Engineer: The target is a PqqD family protein from unclassified Theionarchaea, or possibly one domain of it: MEHDYKPKKTDRLISREEDENLLIFDPDTGSIKVLNETAALIWNSIDEKNSVKDIVDIICRENPDEDRKTIEEDVLRFLRDLQEHSYIEE

The starting nanobody, numbered sequentially along the chain, is: QVQLVESGGGSVQPGESLRLSCQASGRTFSEKSMAWYRQAPGKQRELVARITSGGSTNYGDSAWGRFTISRDNTRNTVYLQMTSLNVEDTAVYYCNGGYEYKTYKLSGFEYWGRGTQVTVSS

Predicted starting complex, target first:
């Protein structure tokens, strides 16, 4: 996944914020996924305008004590995790 | 999509051995941490064994010394070799997996199999 790529959420998904968590409902399968605070921030940053690099920048700002390379690797891995669940388009 | 399918369960007598297998679909098995959990009737699900993408292992108290977790990344398979089985090992055994994240602030998706029944009875 390239750093200038702009991910797009799969249109059918329905999300709802619950305090620091985010619930994602897939009406096709009936499944519900709960995202924690950091995962929810990544998800909410997927808006077809932010690139992967922009998303990494956002997460780095919220986690100043963490190494940028570590955050980048984790964000890329999480985005791939989303793709494997068809939560974002390939 | 990632799917986990367990096999190898069955009925055995105390003292016997079984080998469970979990076949994973998808391209990224070698990047994932894999685990076996079990749930006996009326009990909560408990960790049996975990193996990281790099092969490091961790065992729950009930499994230590009797069970061995291993993986074959070329076959996208994780194994649980169970020896010296006793009636308290009767449970549904579940395969579990997910990406390894280096920060503690991010957790991803967990993948669960449907489970395979192991019954130990005299």
């Amino acid at each position: 996944m390239e750093h200038d790529y702009k991910p797009k959420k799969t249109d059918r998904l329905i999300s709802r914020e619950e305090d620091e968590n985010l619930l994602i409902f897939d009406p096709d399968t009936g499944s519900i996924k709960v995202l924690n605070e950091t995962a929810a921030l990544i998800w909410n940053s997927i808006d077809e305008k932010n690139s992967v690099k922009d998303i990494v920048d956002i997460i780095c700002r919220e986690n100043p004590d963490e190494d940028r390379k570590t955050i980048e690797e984790d964000v890329l891995r999480f985005l791939r995790d989303l793709q494997e669940h068809s939560y974002i388009e390939e | 999509q990632v799917q986990l399918v367990e096999s190898g369960g069955g009925s055995v007598q105390p003292g016997e051995s079984l080998r469970l297998s979990c076949q994973a679909s998808g391209r990224t098995f070698s990047e994932k941490s894999m685990a076996w959990y079990r749930q006996a009737p009326g009990k909560q699900r408990e960790l049996v064994a975990r193996i990281t993408s790099g092969g490091s292992t961790n065992y729950g108290d009930s499994a230590w010394g009797r069970f061995t977790i291993s993986r074959d990344n070329t076959r996208n398979t994780v194994y649980l070799q169970m020896t010296s089985l006793n009636v308290e090992d009767t449970a549904v055994y579940y395969c579990n997996g997910g990406y390894e994240y280096k920060t503690y602030k991010l957790s991803g998706f967990e993948y669960w199999g449907r489970g395979t029944q192991v019954t130990v009875s005299s």

Analyst: All structures and binding changes here are computed predictions, not measurements.

Engineer: Is there any binding penalty from Y101P with E110R, both in the binder's CDR3 loop?

Analyst: Yes, a large predicted penalty, and no reliable bound arrangement emerges. Y101 lies against target D74, R77 and F78 and hydrogen-bonds to F78's backbone and D81, while E110 only grazes target K33. Proline removes those bonds and constrains the loop, so it is the likelier cause, though neither substitution is isolated.

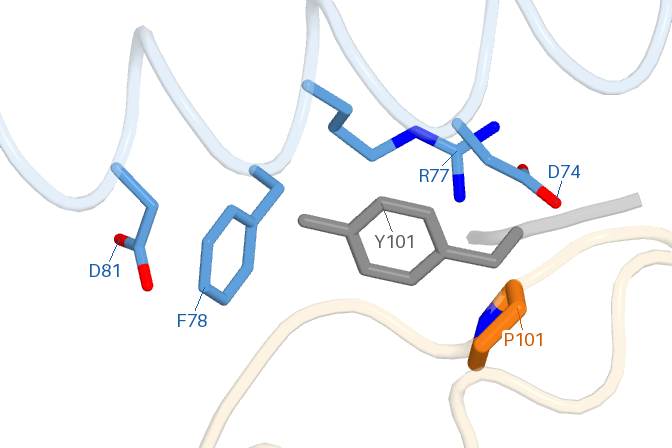
Y101P is shown beside target D74, R77, F78 and D81, with the old side chain gray, the new one orange and target residues blue. Only one of the repeated predictions is pictured each time, with dashes for its possible hydrogen bonds; the description keeps to bonds found in a majority of the models.

Engineer: Does Y101F together with T103I improve affinity?

Analyst: No, predicted affinity drops. F101 keeps the ring contacts but, lacking a hydroxyl, loses both hydrogen bonds. I103 gains contact with target T38 and I71 but gives up threonine's side-chain bond to D74. Either loss could matter, and the starting design remains the incumbent.

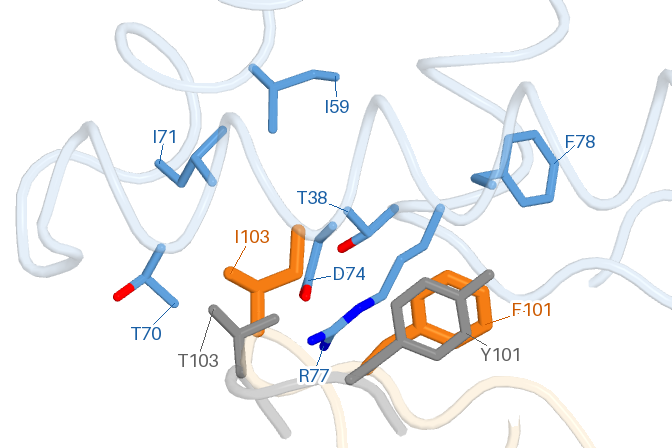
Y101F and T103I are shown with target T38, I59, T70, I71, D74, R77 and F78.

Engineer: Suppose F109L is introduced, further along CDR3. What happens to binding?

Analyst: It likely improves, and this candidate becomes the incumbent. Leucine lets go of target L35 and F78 but still touches K33, D81, L82, H85 and Y87. Binder E110 also gains a backbone hydrogen bond to K33. The smaller hydrophobic side chain may let the loop settle more comfortably.

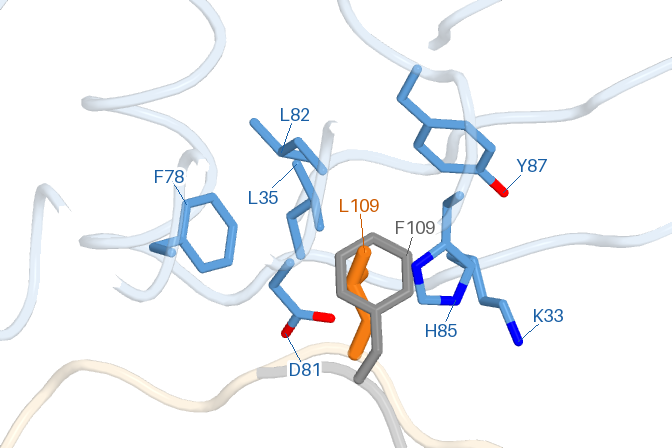
F109L is shown among target K33, L35, F78, D81, L82, H85 and Y87.

Engineer: With L109 in place, is there a penalty from T103R?

Analyst: Yes, the prediction is weaker binding. Arginine forms a salt bridge with target E66 and touches T70, but threonine's side-chain hydrogen bond to D74 goes, as does binder L109's backbone bond to D81. The new charge pair apparently doesn't cover those losses.

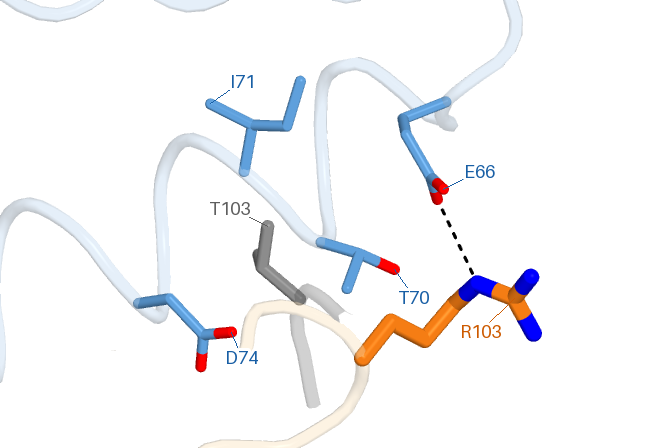
T103R is shown with target E66, T70, I71 and D74.

Engineer: Does T103K raise affinity?

Analyst: No, computed affinity falls. Lysine makes the same bridge to target E66 and loses the same two hydrogen bonds. A long, charged side chain seems a poor match here, perhaps because it is costly to immobilize and strip of water. The incumbent keeps T103.

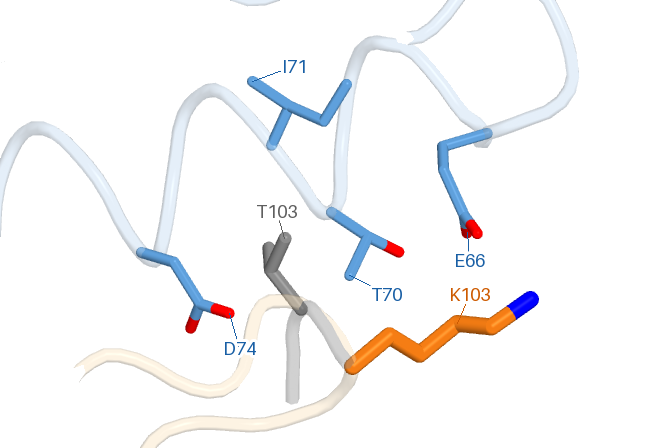
T103K is shown with target E66, T70, I71 and D74.

Engineer: Suppose we put in T103F. How does binding respond?

Analyst: It is expected to improve, making this the incumbent. Phenylalanine also gives up the side-chain bond to target D74, but keeps the backbone bond and spreads across T38, N63, E66 and D74. Binder K105 gains a hydrogen bond to N63. Broad coverage by a rigid ring plausibly repays what the charged side chains could not.

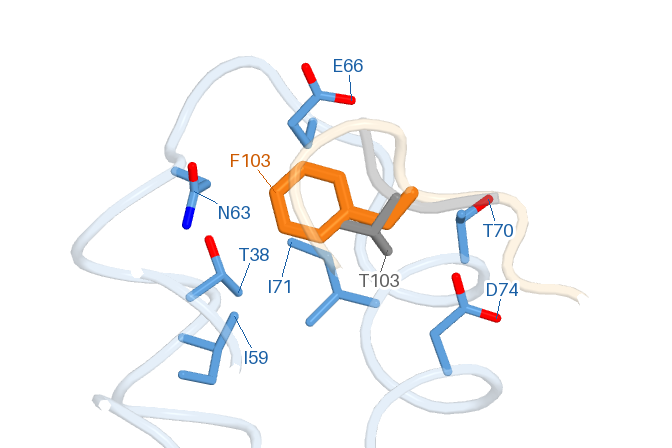
T103F is shown among target T38, I59, N63, E66, T70, I71 and D74.

Engineer: On top of L109 and F103, does S107L cost anything?

Analyst: No predicted penalty, and no bonus either. Serine and leucine both rest against target N36, so the extra hydrophobic bulk finds no new partner. The incumbent keeps S107.

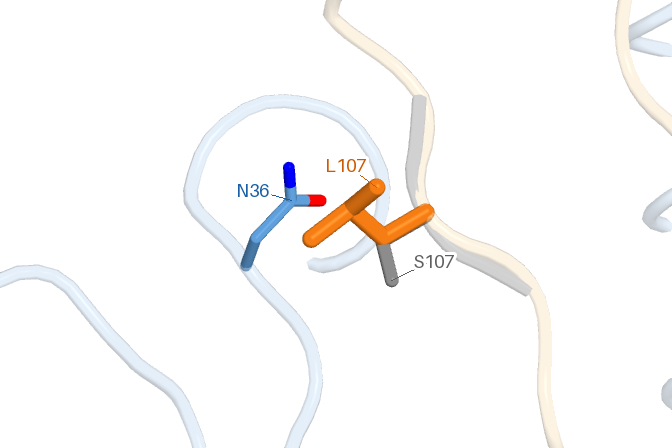
S107L is shown beside target N36.

Engineer: Is affinity any better with S107G?

Analyst: No, modelled affinity drops. Glycine makes a backbone hydrogen bond to target N36, but has no side chain to rest there, and binder L109 loses contact with target K33 and L82. Since serine and leucine perform alike, glycine's flexibility may be loosening this stretch of loop.

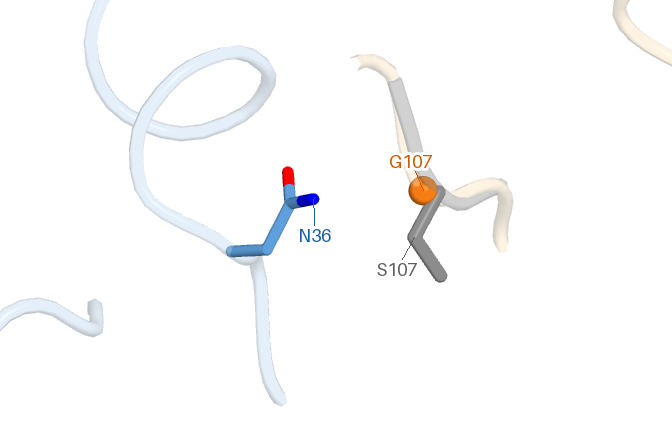
S107G is shown beside target N36.

Engineer: What would L109T do to binding?

Analyst: It would probably weaken it greatly. The binder shifts, and threonine meets target L35, A39 and F78 instead of leucine's patch around L82, H85 and Y87. Salt bridges from binder E31 and K32 to target R80 and E84 break. A small polar residue seems unable to anchor the loop as leucine or phenylalanine does.

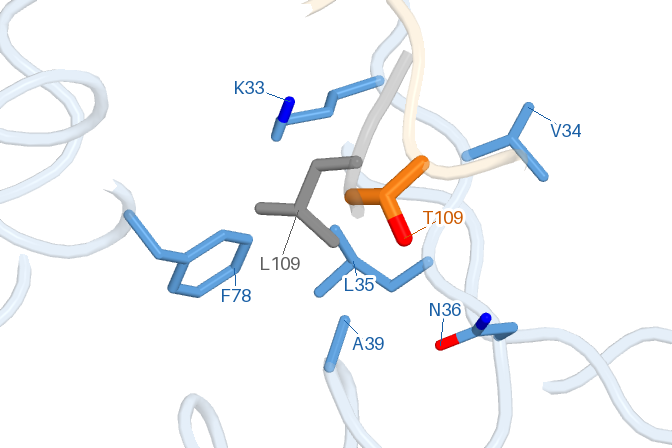
L109T is shown with the old binder laid onto the new pose, near target K33, V34, L35, N36, A39 and F78.

Engineer: Is there a penalty from L106D combined with L109F?

Analyst: Yes, a large one in the prediction, with no dependable placement on the target. Binder L106 normally nestles among target T38, A39, I42, D74 and F78. Aspartate would push a charge into that mostly nonpolar pocket, beside another acid. F109 is tolerated in the starting design, so I suspect L106D, though the pair doesn't prove it.

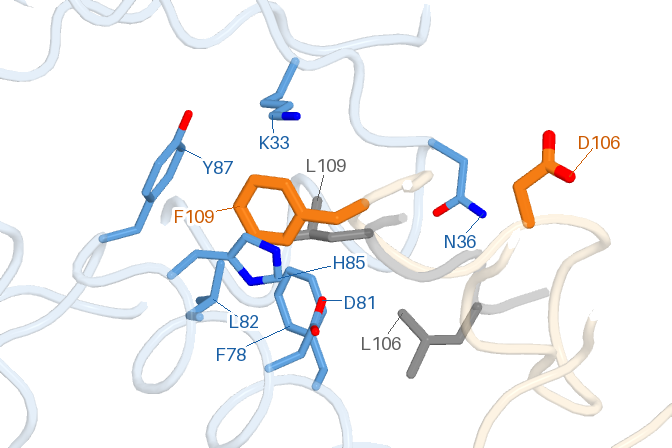
L106D and L109F are shown with target K33, N36, F78, D81, L82, H85 and Y87.

Engineer: Does E100Y, also in CDR3, strengthen binding?

Analyst: No, it is predicted to weaken it. Either residue reaches target R77 only through a backbone hydrogen bond, so the local contacts don't explain the result. Elsewhere, binder K102 loses its salt bridge to target E73 and binder Y111 its hydrogen bond to target E84, which suggests an indirect effect.

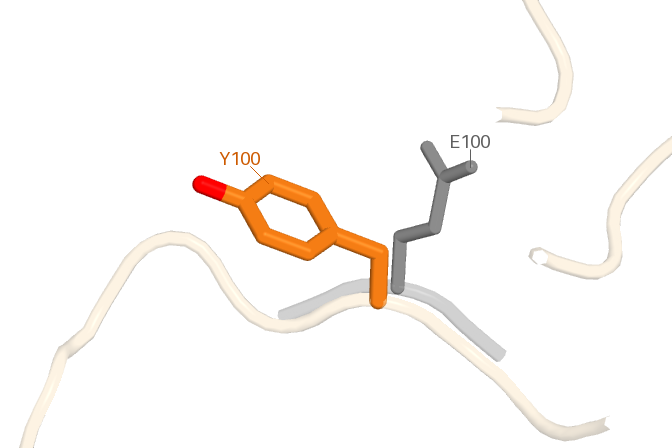
E100Y is shown, with no target residue close enough to be drawn.

Engineer: Suppose Y101F goes into the incumbent on its own. What happens?

Analyst: Binding probably weakens. The ring still lies against target D74, R77 and F78, but the hydrogen bonds to F78's backbone and D81 disappear, along with binder K102's bridge to E73. With this ring in place, the hydroxyl appears to be useful.

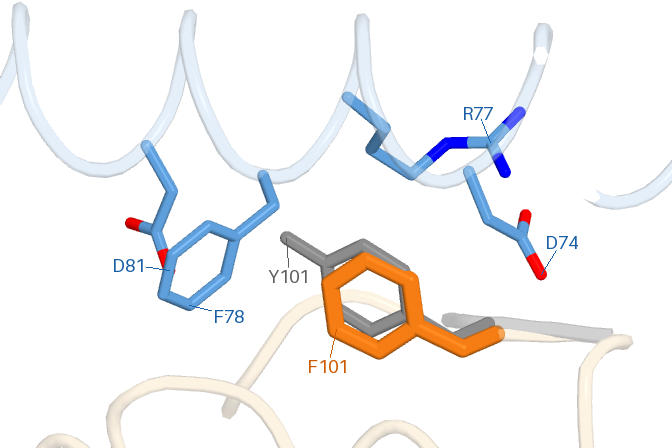
Y101F is shown with target D74, R77, F78 and D81.

Engineer: Any penalty from Y99Q, near the start of CDR3?

Analyst: Yes, computed binding is weaker. Tyrosine spans target R77, R80, D81 and E84 and hydrogen-bonds to E84, whereas glutamine touches only R77. Binder E31 loses its bridge to R80, and binder K102 ends up near the like-charged R77. A flexible polar side chain seems to cover this helix poorly.

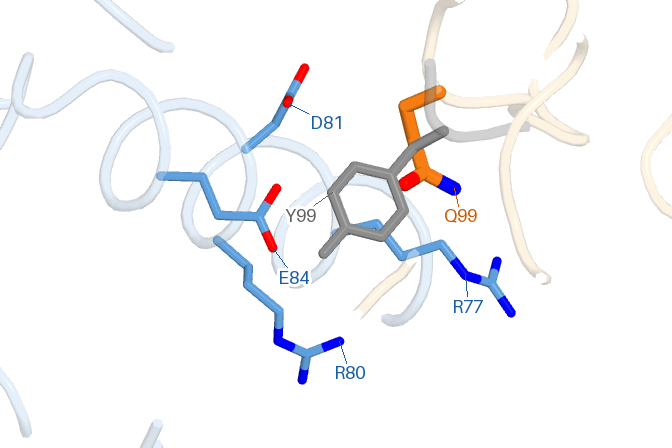
Y99Q is shown with target R77, R80, D81 and E84.

Engineer: Does L106M improve affinity?

Analyst: No, predicted affinity holds about steady. Methionine retains target T38, A39, I42 and F78, losing only D74. The pocket appears to accept another hydrophobic side chain of similar size, but the incumbent keeps leucine.

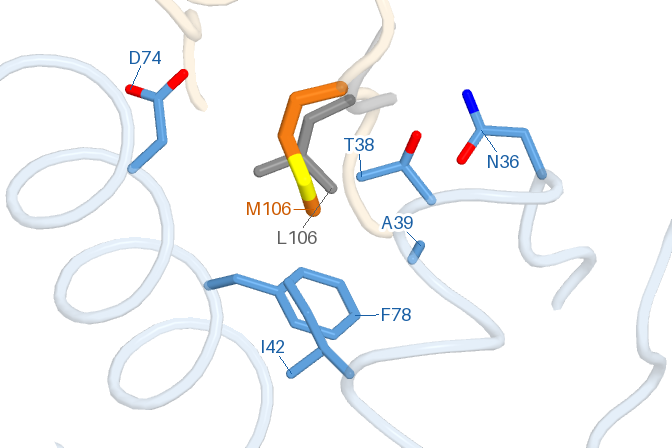
L106M is shown among target N36, T38, A39, I42, D74 and F78.

Engineer: How would binding fare with Y99L and S107G together?

Analyst: It would probably weaken. Of tyrosine's partners, L99 keeps only target D81, and the binder's salt bridges to R80 and E84 are lost. G107 again bonds to target N36 through its backbone. Because S107G alone is already predicted to hurt, leucine's share is unclear.

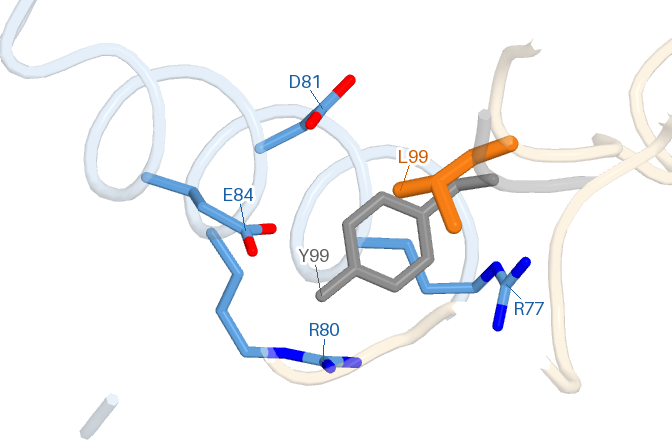
Y99L is shown with target R77, R80, D81 and E84.

Engineer: Does Y104W, in the middle of CDR3, carry a penalty?

Analyst: None is predicted, nor any gain. Tyrosine only brushes target E66, while tryptophan hydrogen-bonds to it. A bond at the rim competes with water, which may be why it adds so little. The incumbent is unchanged.

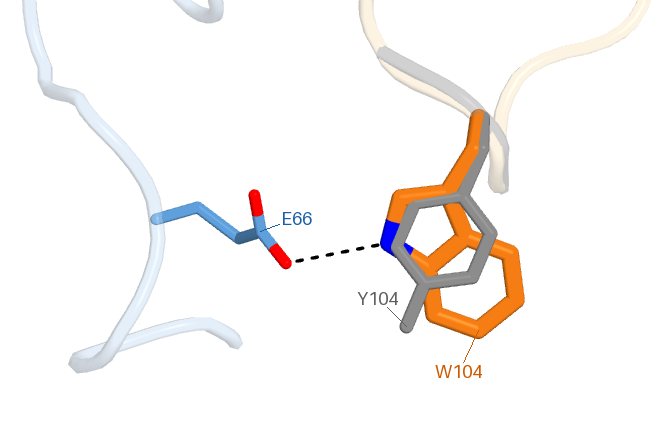
Y104W is shown beside target E66.

Engineer: Does Y99I paired with Y101L improve affinity?

Analyst: Yes, predicted affinity improves, and this candidate becomes the incumbent. I99 leaves target R80 and E84, keeps R77 and D81, and picks up F78. L101 keeps D74 and R77 but leaves F78, and both tyrosines' hydrogen bonds vanish. Meanwhile, binder Q1 and V2 gain contacts at target E84 and H85. Two smaller hydrophobic side chains may allow a closer fit overall, though neither can take the credit alone. Y101's hydroxyl is therefore dispensable in this combination.

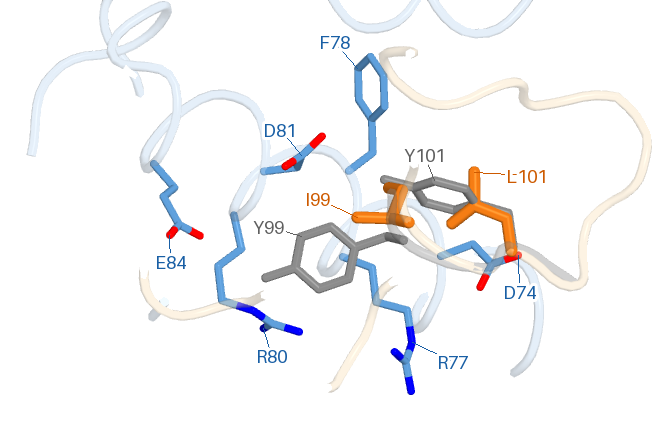
Y99I and Y101L are shown with target D74, R77, F78, R80, D81 and E84.

Engineer: Which design is best overall?

Analyst: That one, carrying Y99I, Y101L, T103F and F109L. It has a confidently modelled interface and is predicted to bind far better than the start. Its sequence is: QVQLVESGGGSVQPGESLRLSCQASGRTFSEKSMAWYRQAPGKQRELVARITSGGSTNYGDSAWGRFTISRDNTRNTVYLQMTSLNVEDTAVYYCNGGIELKFYKLSGLEYWGRGTQVTVSS

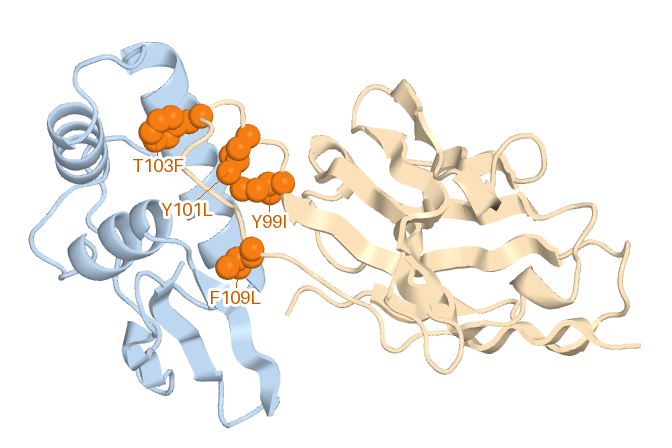
The final complex is shown with the target pale blue, the binder pale orange and the side chains that differ from the start as orange spheres.

Engineer: What does this target want from a binder?

Analyst: The predictions favor a CDR3 that lays hydrophobic side chains along the target's helices. Binder position 106 suits leucine or methionine, in the pocket formed by target T38, A39, I42 and F78. Position 109 prefers leucine, against target K33, L82, H85 and Y87, and 103 prefers phenylalanine, near target N63, E66 and I71. At 99 and 101, isoleucine and leucine together beat the two tyrosines along the helix bearing target D74, R77 and D81. Backbone hydrogen bonds to target D74, N36 and T38 accompany this packing, as do CDR1 salt bridges to R80 and D81.

The predictions disfavor lysine or arginine at binder position 103, glycine at 107, threonine at 109, glutamine at 99, tyrosine at 100 and phenylalanine at 101. Proline at 101 and aspartate at 106 are suspect, though each appears only in a pair. Extra bulk at 104 or 107 brings no expected gain. Although the target surface is rich in charges, the predictions reward well-fitted nonpolar side chains more than an added salt bridge.